# Reviewing a minibinder against an AraC/XylS-type helix-turn-helix protein

The binder covered a mostly helical surface, nonpolar at its center and bordered by arginines, on an HTH araC/xylS-type domain-containing protein from an Acidobacteriota bacterium. All structures and outcomes here came from computation, not from an assay.

Target sequence: MDHRVEITIRSMTERMAEPLRMPGLADDVRLSPSRLSHLFIRETGVSPVRYLRMVRLGRAARLLDETVLSVKEVMAVVGCTDPSHFSRDFRRLHGAGPRAYRRRCRGPGRQTASAA

Starting 93-residue minibinder: QEPLYNFNLKPKSKRPIKELKGPGPPGVFDAEHPEKGFFRVMLHEEDGFLRAKVIFVSKDGDEEEFNIVIPPEFEDMSVEDVLEFIILLLFDD

Modelled complex:
Amino acid sequence: MDHRVEITIRSMTERMAEPLRMPGLADDVRLSPSRLSHLFIRETGVSPVRYLRMVRLGRAARLLDETVLSVKEVMAVVGCTDPSHFSRDFRRLHGAGPRAYRRRCRGPGRQTASAA
Amino acid sequence: QEPLYNFNLKPKSKRPIKELKGPGPPGVFDAEHPEKGFFRVMLHEEDGFLRAKVIFVSKDGDEEEFNIVIPPEFEDMSVEDVLEFIILLLFDD
């Protein structure tokens, strides 16, 4: 994988809460936005914007499982700003909406089953 | 319980995909999606990243190949979760 694409992926994971934009991402690797976008698609098969959205969804699932942050707070932490798109994509990726996902991962039913 | 994904995966696996990292053989999974078509997903590690080589056959018989880098944050996910991620990356705007 091209080193500049690897840097861009790491930036997405480390700085996802920031309003990451193509000009900033491209500047970090000394490319134009168009050149980074084409290189990223060639190397990964998807656009940087779509990739970033999905990385944010993955981190959001971990936060729902590991913290008591509200869904709105989780969205802010991962840099997601559109609640309808977030909920739709989260459900498609994880099989449940964010609130239902939290209930399944924390296992109120599992804790209840264990107590029984 | 929330509905499962809209495809039938073979073989089924609930193990985290990170268990496919290392020197073992690539994980190979087939899925039939009633709306999209057929997927073959081959998971392997390269340069410290877990990767999915995806062969997609549409309902019209068109074949495409994709090479997707799996974010490290997703390595605890099941193959079914990862396939839905791949579908979202490839087909949703």

At the start, binder Phe74, Phe85 and Leu89 gathered around target Met54, and binder Phe49 lay against target Glu6 and Ile9. Acidic binder residues paired with target Arg50, Arg59, Arg62 and Arg92. Every change below was made in the binder, on the best design up to that point, called the parent.

## Trial 1: Phe85 to Val and Leu89 to Glu

The variant with Phe85 to Val and Leu89 to Glu was predicted to perform on par with the parent, which was kept. Both positions sat in the binder's second helix. Val85 still touched target Leu93 but no longer reached Met54. Glu89 gave up leucine's nonpolar contacts with target Val46 and Arg50 and formed a salt bridge with Arg53. The gain may have offset the losses.

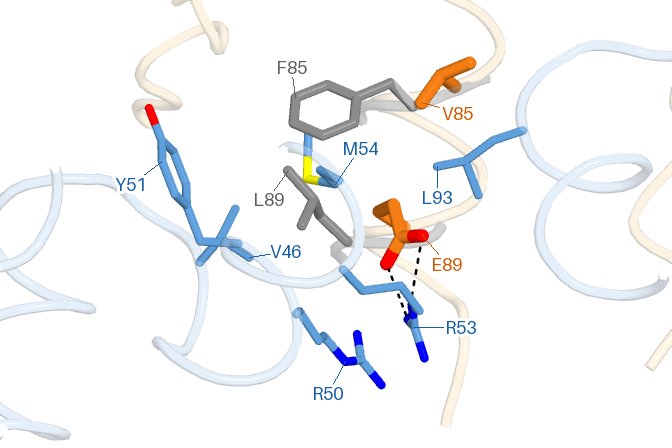
Leu89 to Glu and Phe85 to Val near target Arg50, Arg53, Met54 and Leu93, with old side chains gray, new ones orange and target residues blue. These views use one predicted model apiece and draw its polar contacts as dashes; the text counts only contacts that most of the models share.

## Trial 2: Phe49 to Leu

The Phe49 to Leu variant seemed, in the model, to bind less strongly than the parent and was dropped. From the fourth strand, phenylalanine had rested against target Glu6 and Ile9. The variant could not be placed reliably, so it was only an inference that leucine covered this patch less well than a flat ring.

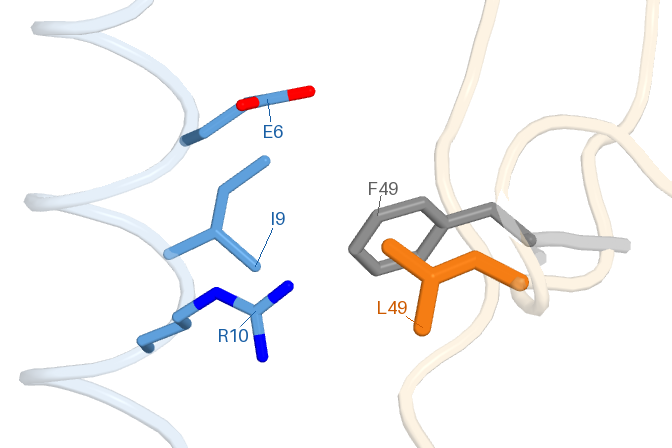
Phe49 to Leu beside target Glu6, Ile9 and Arg10.

## Trial 3: Phe74 to Arg

Phe74 to Arg hurt predicted binding, and the parent stayed. This loop phenylalanine had lain across target Met54, Gly58 and Leu93. No dependable arrangement emerged with arginine, whose charge probably suited neither that nonpolar patch nor the target arginines around it.

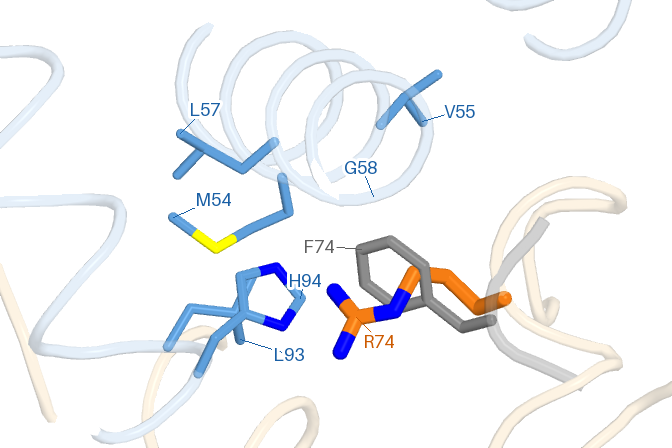
Phe74 to Arg among target Met54, Gly58, Leu93 and His94.

## Trial 4: Asp81 to Gln and Asp93 to Gln

Together, Asp81 to Gln and Asp93 to Gln enhanced predicted affinity and were carried forward. Binder Asp81, in the second helix, had only grazed target Leu93, and Gln81 found no consistent partner. At the binder's C-terminus, Gln93 replaced a salt bridge to target Arg50 with a hydrogen bond, while binder Leu4 came to touch target Arg92. These contacts did not clearly explain the gain, and neither change was tested alone.

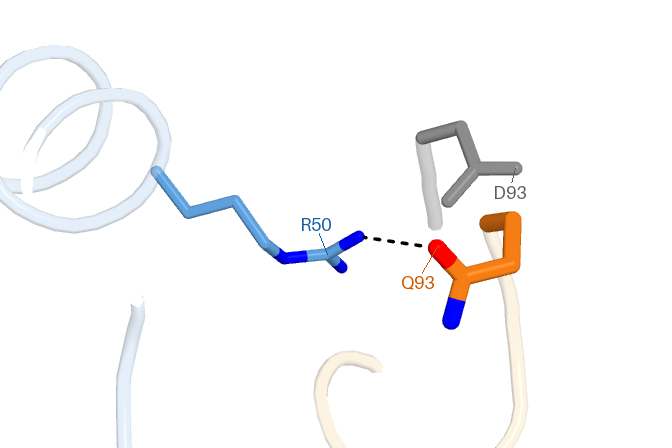
Asp93 to Gln next to target Arg50.

## Trial 5: Gln1 to Ile and Asp92 to Phe

With Gln1 to Ile and Asp92 to Phe, computed performance was level with the parent's, and neither change was retained. At the binder's N-terminus, Ile1 settled against target Tyr101 and Arg104, where glutamine had made only glancing contact. Near the other end, Phe92 lost the aspartate's salt bridge to target Arg92 and backbone hydrogen bond to Arg50. The two effects may have canceled.

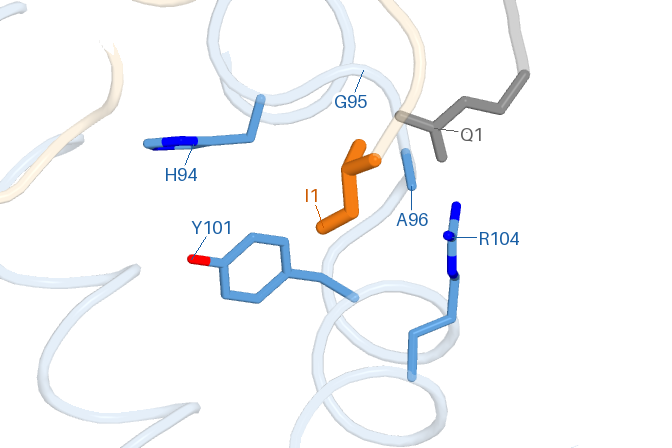
Gln1 to Ile near target Tyr101 and Arg104, with the old binder laid onto the new pose.

## Trial 6: Phe49 to Ser

The Phe49 to Ser variant was expected to bind less strongly than the parent and was set aside. The ring had covered target Met1, Glu6 and Ile9, whereas serine held none of them. Hydrogen bonds from binder Asp47, Arg51 and Val69 to the target backbone also disappeared, suggesting that the ring helped seat this whole edge of the binder.

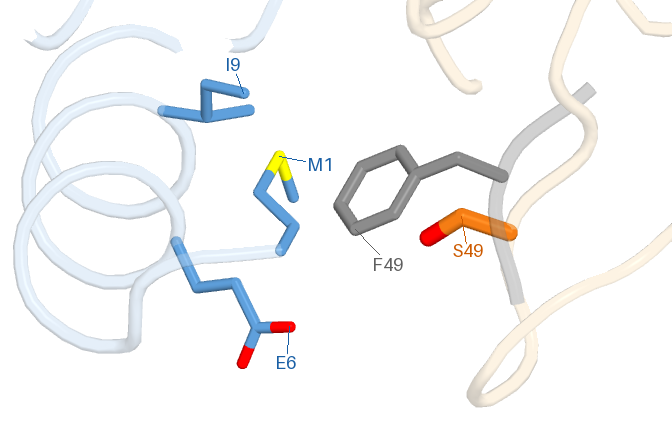
Phe49 to Ser beside target Met1, Glu6 and Ile9.

## Trial 7: Phe85 to Ala

Phe85 to Ala helped predicted binding and gave a new parent. Alanine only brushed target Met54 and Leu93, both of which the ring had pressed against. Its neighbors shifted, with binder Met77 moving from target Leu93 to Gly58 and binder Glu84 meeting target Arg92. Removing bulk may have let the helix settle better. Valine at this position had brought no gain, but it was larger and came with a second change.

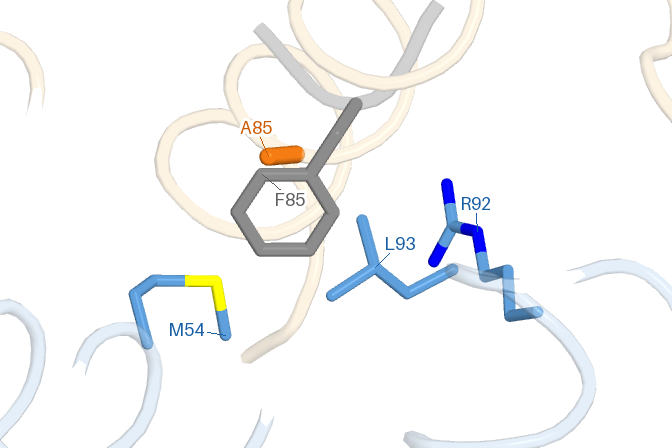
Phe85 to Ala near target Met54, Arg92 and Leu93.

## Trial 8: Glu84 to Asn

The Glu84 to Asn substitution raised predicted affinity and was kept. In the second helix, glutamate had formed a salt bridge with target Arg92. The shorter, neutral asparagine instead lay against target Leu93 and hydrogen-bonded to its backbone. Binder Leu88 also reached target Met54, and the backbone of binder Leu90 bonded to target Arg50. A closer fit plausibly outweighed the lost charge pair.

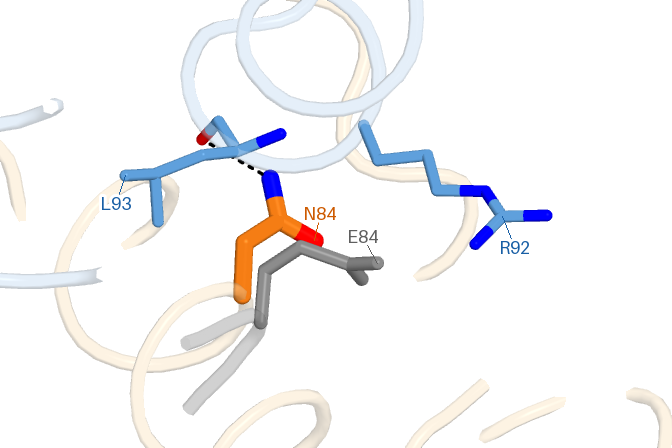
Glu84 to Asn beside target Arg92 and Leu93.

## Trial 9: Glu73 to Arg

The Glu73 to Arg variant performed about as well as the parent in the prediction and was not adopted. The loop glutamate had touched target Val55 and Gly58 and paired with Arg59. Arginine lost those contacts and lay against target Arg62, despite their like charges. The tolerance of this reversal suggested that the salt bridge contributed little overall.

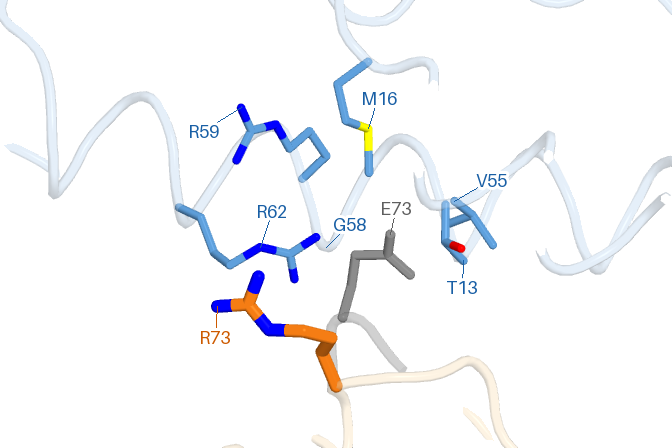
Glu73 to Arg near target Val55, Gly58, Arg59 and Arg62.

## Trial 10: Leu88 to Phe and Leu89 to Ala

The variant with Leu88 to Phe and Leu89 to Ala was modeled as binding more strongly and became the parent. Phe88 kept leucine's contacts with target Met54, Arg92 and Leu93 and extended to Leu57. Ala89 let go of target Val46 but still touched Met54 and kept the backbone hydrogen bond to Arg50. Binder Pro71 and Phe74 also picked up target Met54 and His94, respectively. A large ring beside a small neighbor may have fitted this nonpolar patch better than two leucines, though the credit belonged to the pair.

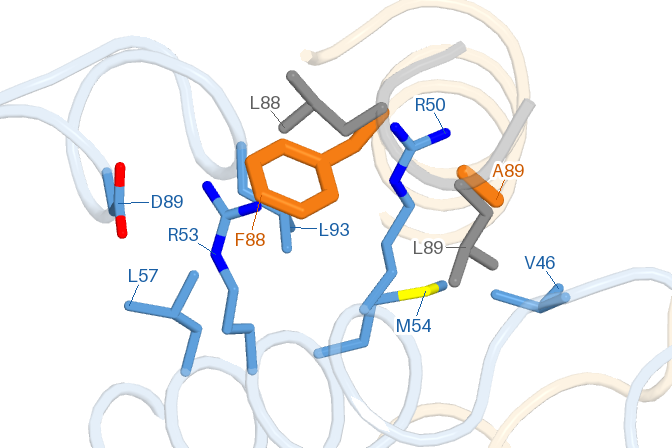
Leu88 to Phe and Leu89 to Ala among target Val46, Arg50, Met54, Leu57 and Leu93.

## Trial 11: Ile68 to Asp

Ile68 to Asp hurt predicted binding severely and was discarded. In the fifth strand, isoleucine had only skimmed target Thr44 and Val46, and aspartate's contact was similarly light, so the contacts did not explain the drop. Aspartate favors strands much less than isoleucine does and may have unsettled the binder itself.

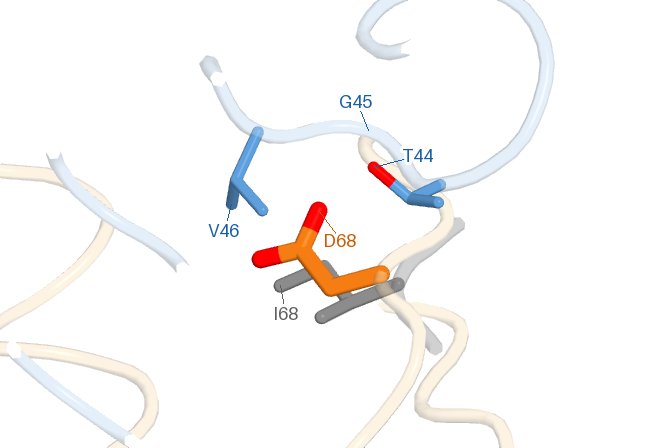
Ile68 to Asp next to target Thr44, Gly45 and Val46.

## Trial 12: Asp76 to Glu and Met77 to Leu

Asp76 to Glu with Met77 to Leu was neutral for predicted affinity, leaving the parent in place. In this binder loop, Glu76 preserved the salt bridge to target Arg62 but came near the like-charged target Glu66. Leu77 touched target Ala61 and Arg62, whereas methionine had touched Gly58. These conservative swaps apparently traded comparable contacts.

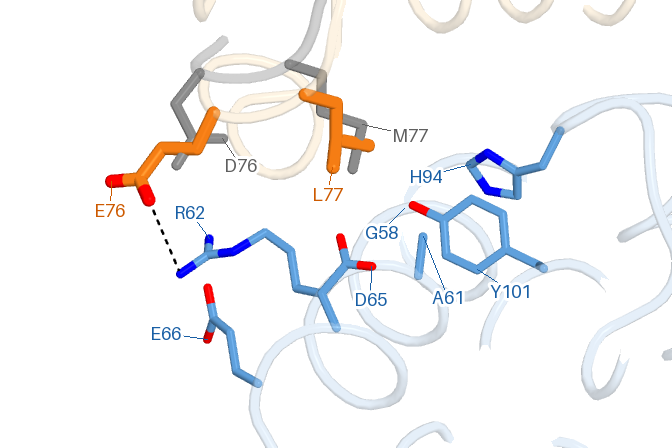
Met77 to Leu and Asp76 to Glu near target Gly58, Ala61, Arg62 and Glu66.

## Trial 13: Gln81 to Phe

The Gln81 to Phe variant was computed to perform far worse than the parent and was rejected. By this stage, binder Gln81 was hydrogen-bonded to target Tyr101. Phenylalanine lost that bond and lay against target Gly58 and His94, while binder Glu73 lost target Gly58, Phe74 lost target Leu93 and Phe49 lost target Ile9. The ring probably crowded a space that was already well used.

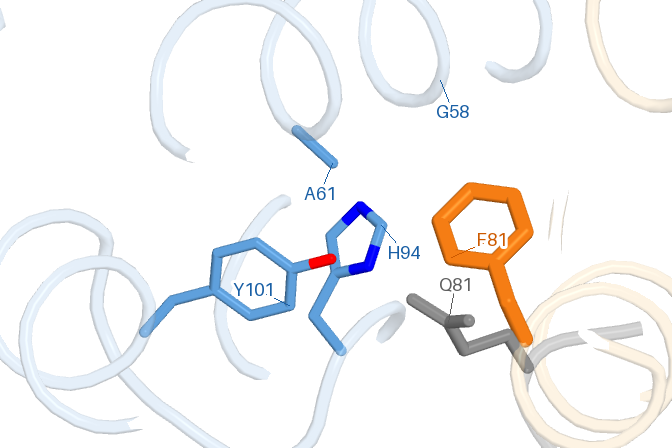
Gln81 to Phe among target Gly58, Ala61, His94 and Tyr101.

## Trial 14: Asp76 to Glu and Ser78 to Thr

The variant with Asp76 to Glu and Ser78 to Thr was predicted to bind less strongly, so the parent stood. This time Glu76 only grazed target Arg62, and the salt bridge was gone. Neither serine nor threonine at binder position 78 engaged the target consistently. Since Glu76 had kept the bridge in trial 12, threonine may have altered the loop, but it was never tested alone.

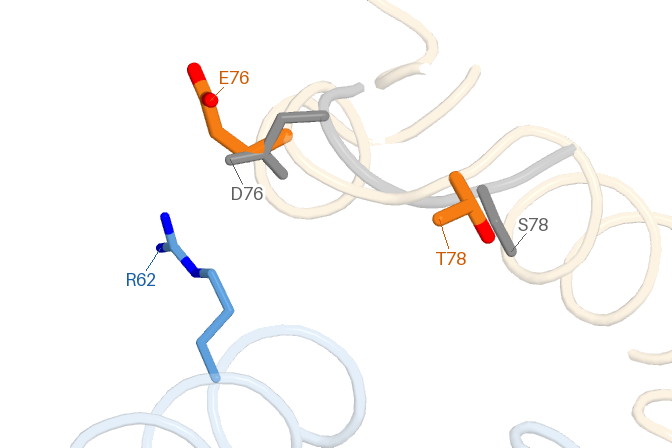
Asp76 to Glu and Ser78 to Thr with target Arg62.

## Trial 15: Lys10 to Pro and Glu45 to Met

Lys10 to Pro with Glu45 to Met neither helped nor hurt predicted binding and was not carried forward. These positions, in the binder's first and third strands, had no lasting contact with the target before or after. Binder Asp47 lost its hydrogen bond to the backbone of target Met1, at no evident cost.

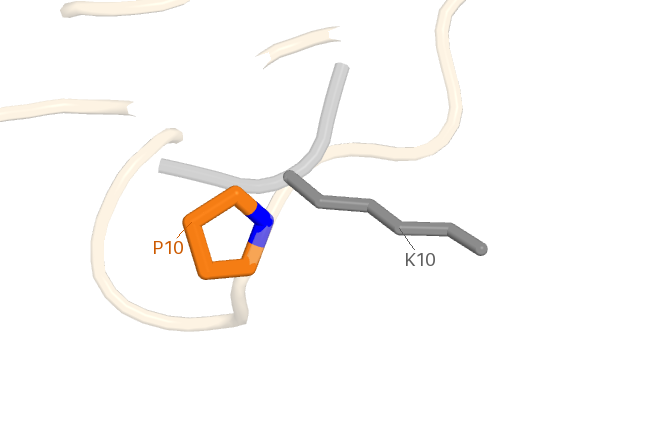
Lys10 to Pro, with no target residue close enough to be drawn.

## Trial 16: Pro71 to Ile and Phe88 to Glu

Combining Pro71 to Ile with Phe88 to Glu sharply reduced predicted affinity, and both were dropped. Binder Pro71, in a loop, had rested on target Tyr51, Met54 and Val55, and Phe88 had covered target Met54, Leu57 and Leu93. The model found no reliable placement for the variant. A charge on that nonpolar patch, the loss of proline's rigidity, or both could have been responsible.

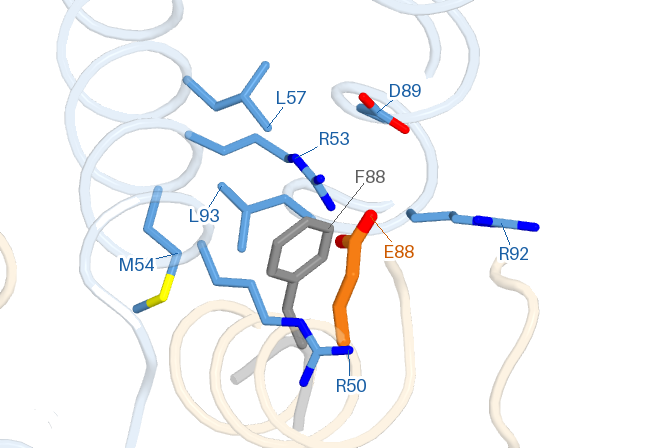
Phe88 to Glu among target Met54, Leu57, Arg92 and Leu93.

## Trial 17: Phe49 to Trp and Glu73 to Trp

With Phe49 to Trp and Glu73 to Trp, predicted performance fell far below that of the parent, which was retained. Trp49 kept the contacts with target Met1, Glu6 and Ile9 and added a hydrogen bond to Glu6. Trp73 lost the salt bridge to target Arg59 but spread to Thr13, Met16 and Arg62, while binder Pro71 slipped off target Val55. The broader contacts did not account for the loss. Excess bulk at either position was a possible cause.

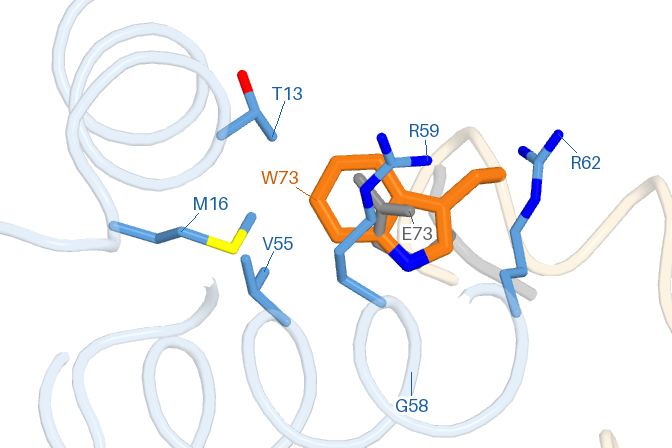
Glu73 to Trp near target Thr13, Met16, Val55, Arg59 and Arg62.

## Trial 18: Phe49 to Tyr

The Phe49 to Tyr variant appeared in the model to bind about as strongly as the parent, which remained unchanged. Tyrosine stayed against target Met1 and Glu6, though it lost Ile9. Given the results with leucine and serine, a six-membered aromatic ring seemed to be what suited this site.

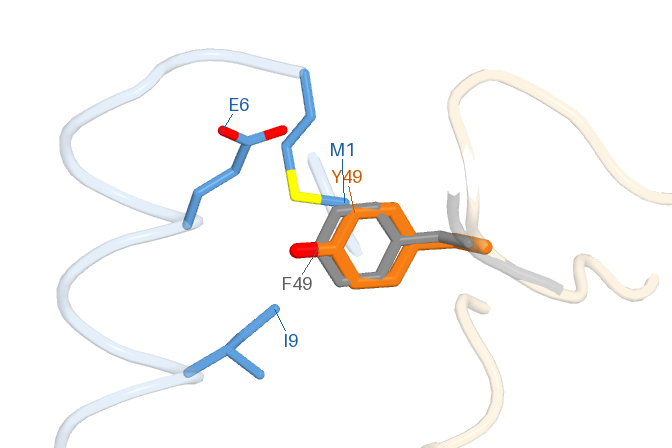
Phe49 to Tyr beside target Met1, Glu6 and Ile9.

## The final design

The best design was the one from trial 10, carrying Asp81 to Gln, Glu84 to Asn, Phe85 to Ala, Leu88 to Phe, Leu89 to Ala and Asp93 to Gln. Its predicted binding was far better than that of the starting design, and its interface was modeled with confidence.

Final sequence: QEPLYNFNLKPKSKRPIKELKGPGPPGVFDAEHPEKGFFRVMLHEEDGFLRAKVIFVSKDGDEEEFNIVIPPEFEDMSVEQVLNAIIFALFDQ

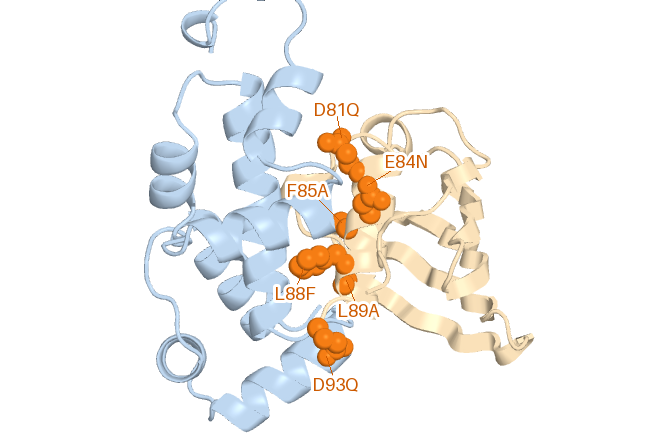
The whole final complex, with the target pale blue, the binder pale orange and side chains that differ from the start as orange spheres.

## What this target wants from a binder

The predictions favored nonpolar cover for target Met54, Val55, Leu57, Gly58 and Leu93, supplied by binder Pro71, Phe74 and Phe88. Beside those residues they favored small side chains, with alanine at binder position 85 and, alongside Phe88, at 89. The second patch, target Met1, Glu6 and Ile9, was best served by phenylalanine or tyrosine at binder position 49.

At the rim, the predictions favored neutral amides, namely Asn84 and the pair Gln81 and Gln93. Salt bridges to the target's arginines mattered unevenly. Those from binder positions 73, 84 and 93 could be given up, while Asp76 and Asp92 stayed in the best design.

The predictions argued against charge on the central patch, aspartate in place of binder Ile68, leucine or serine at 49, a bulky ring at 81, and tryptophans at 49 and 73 together. Overall, they rewarded a well-fitted nonpolar center more than extra bulk or extra charge pairs.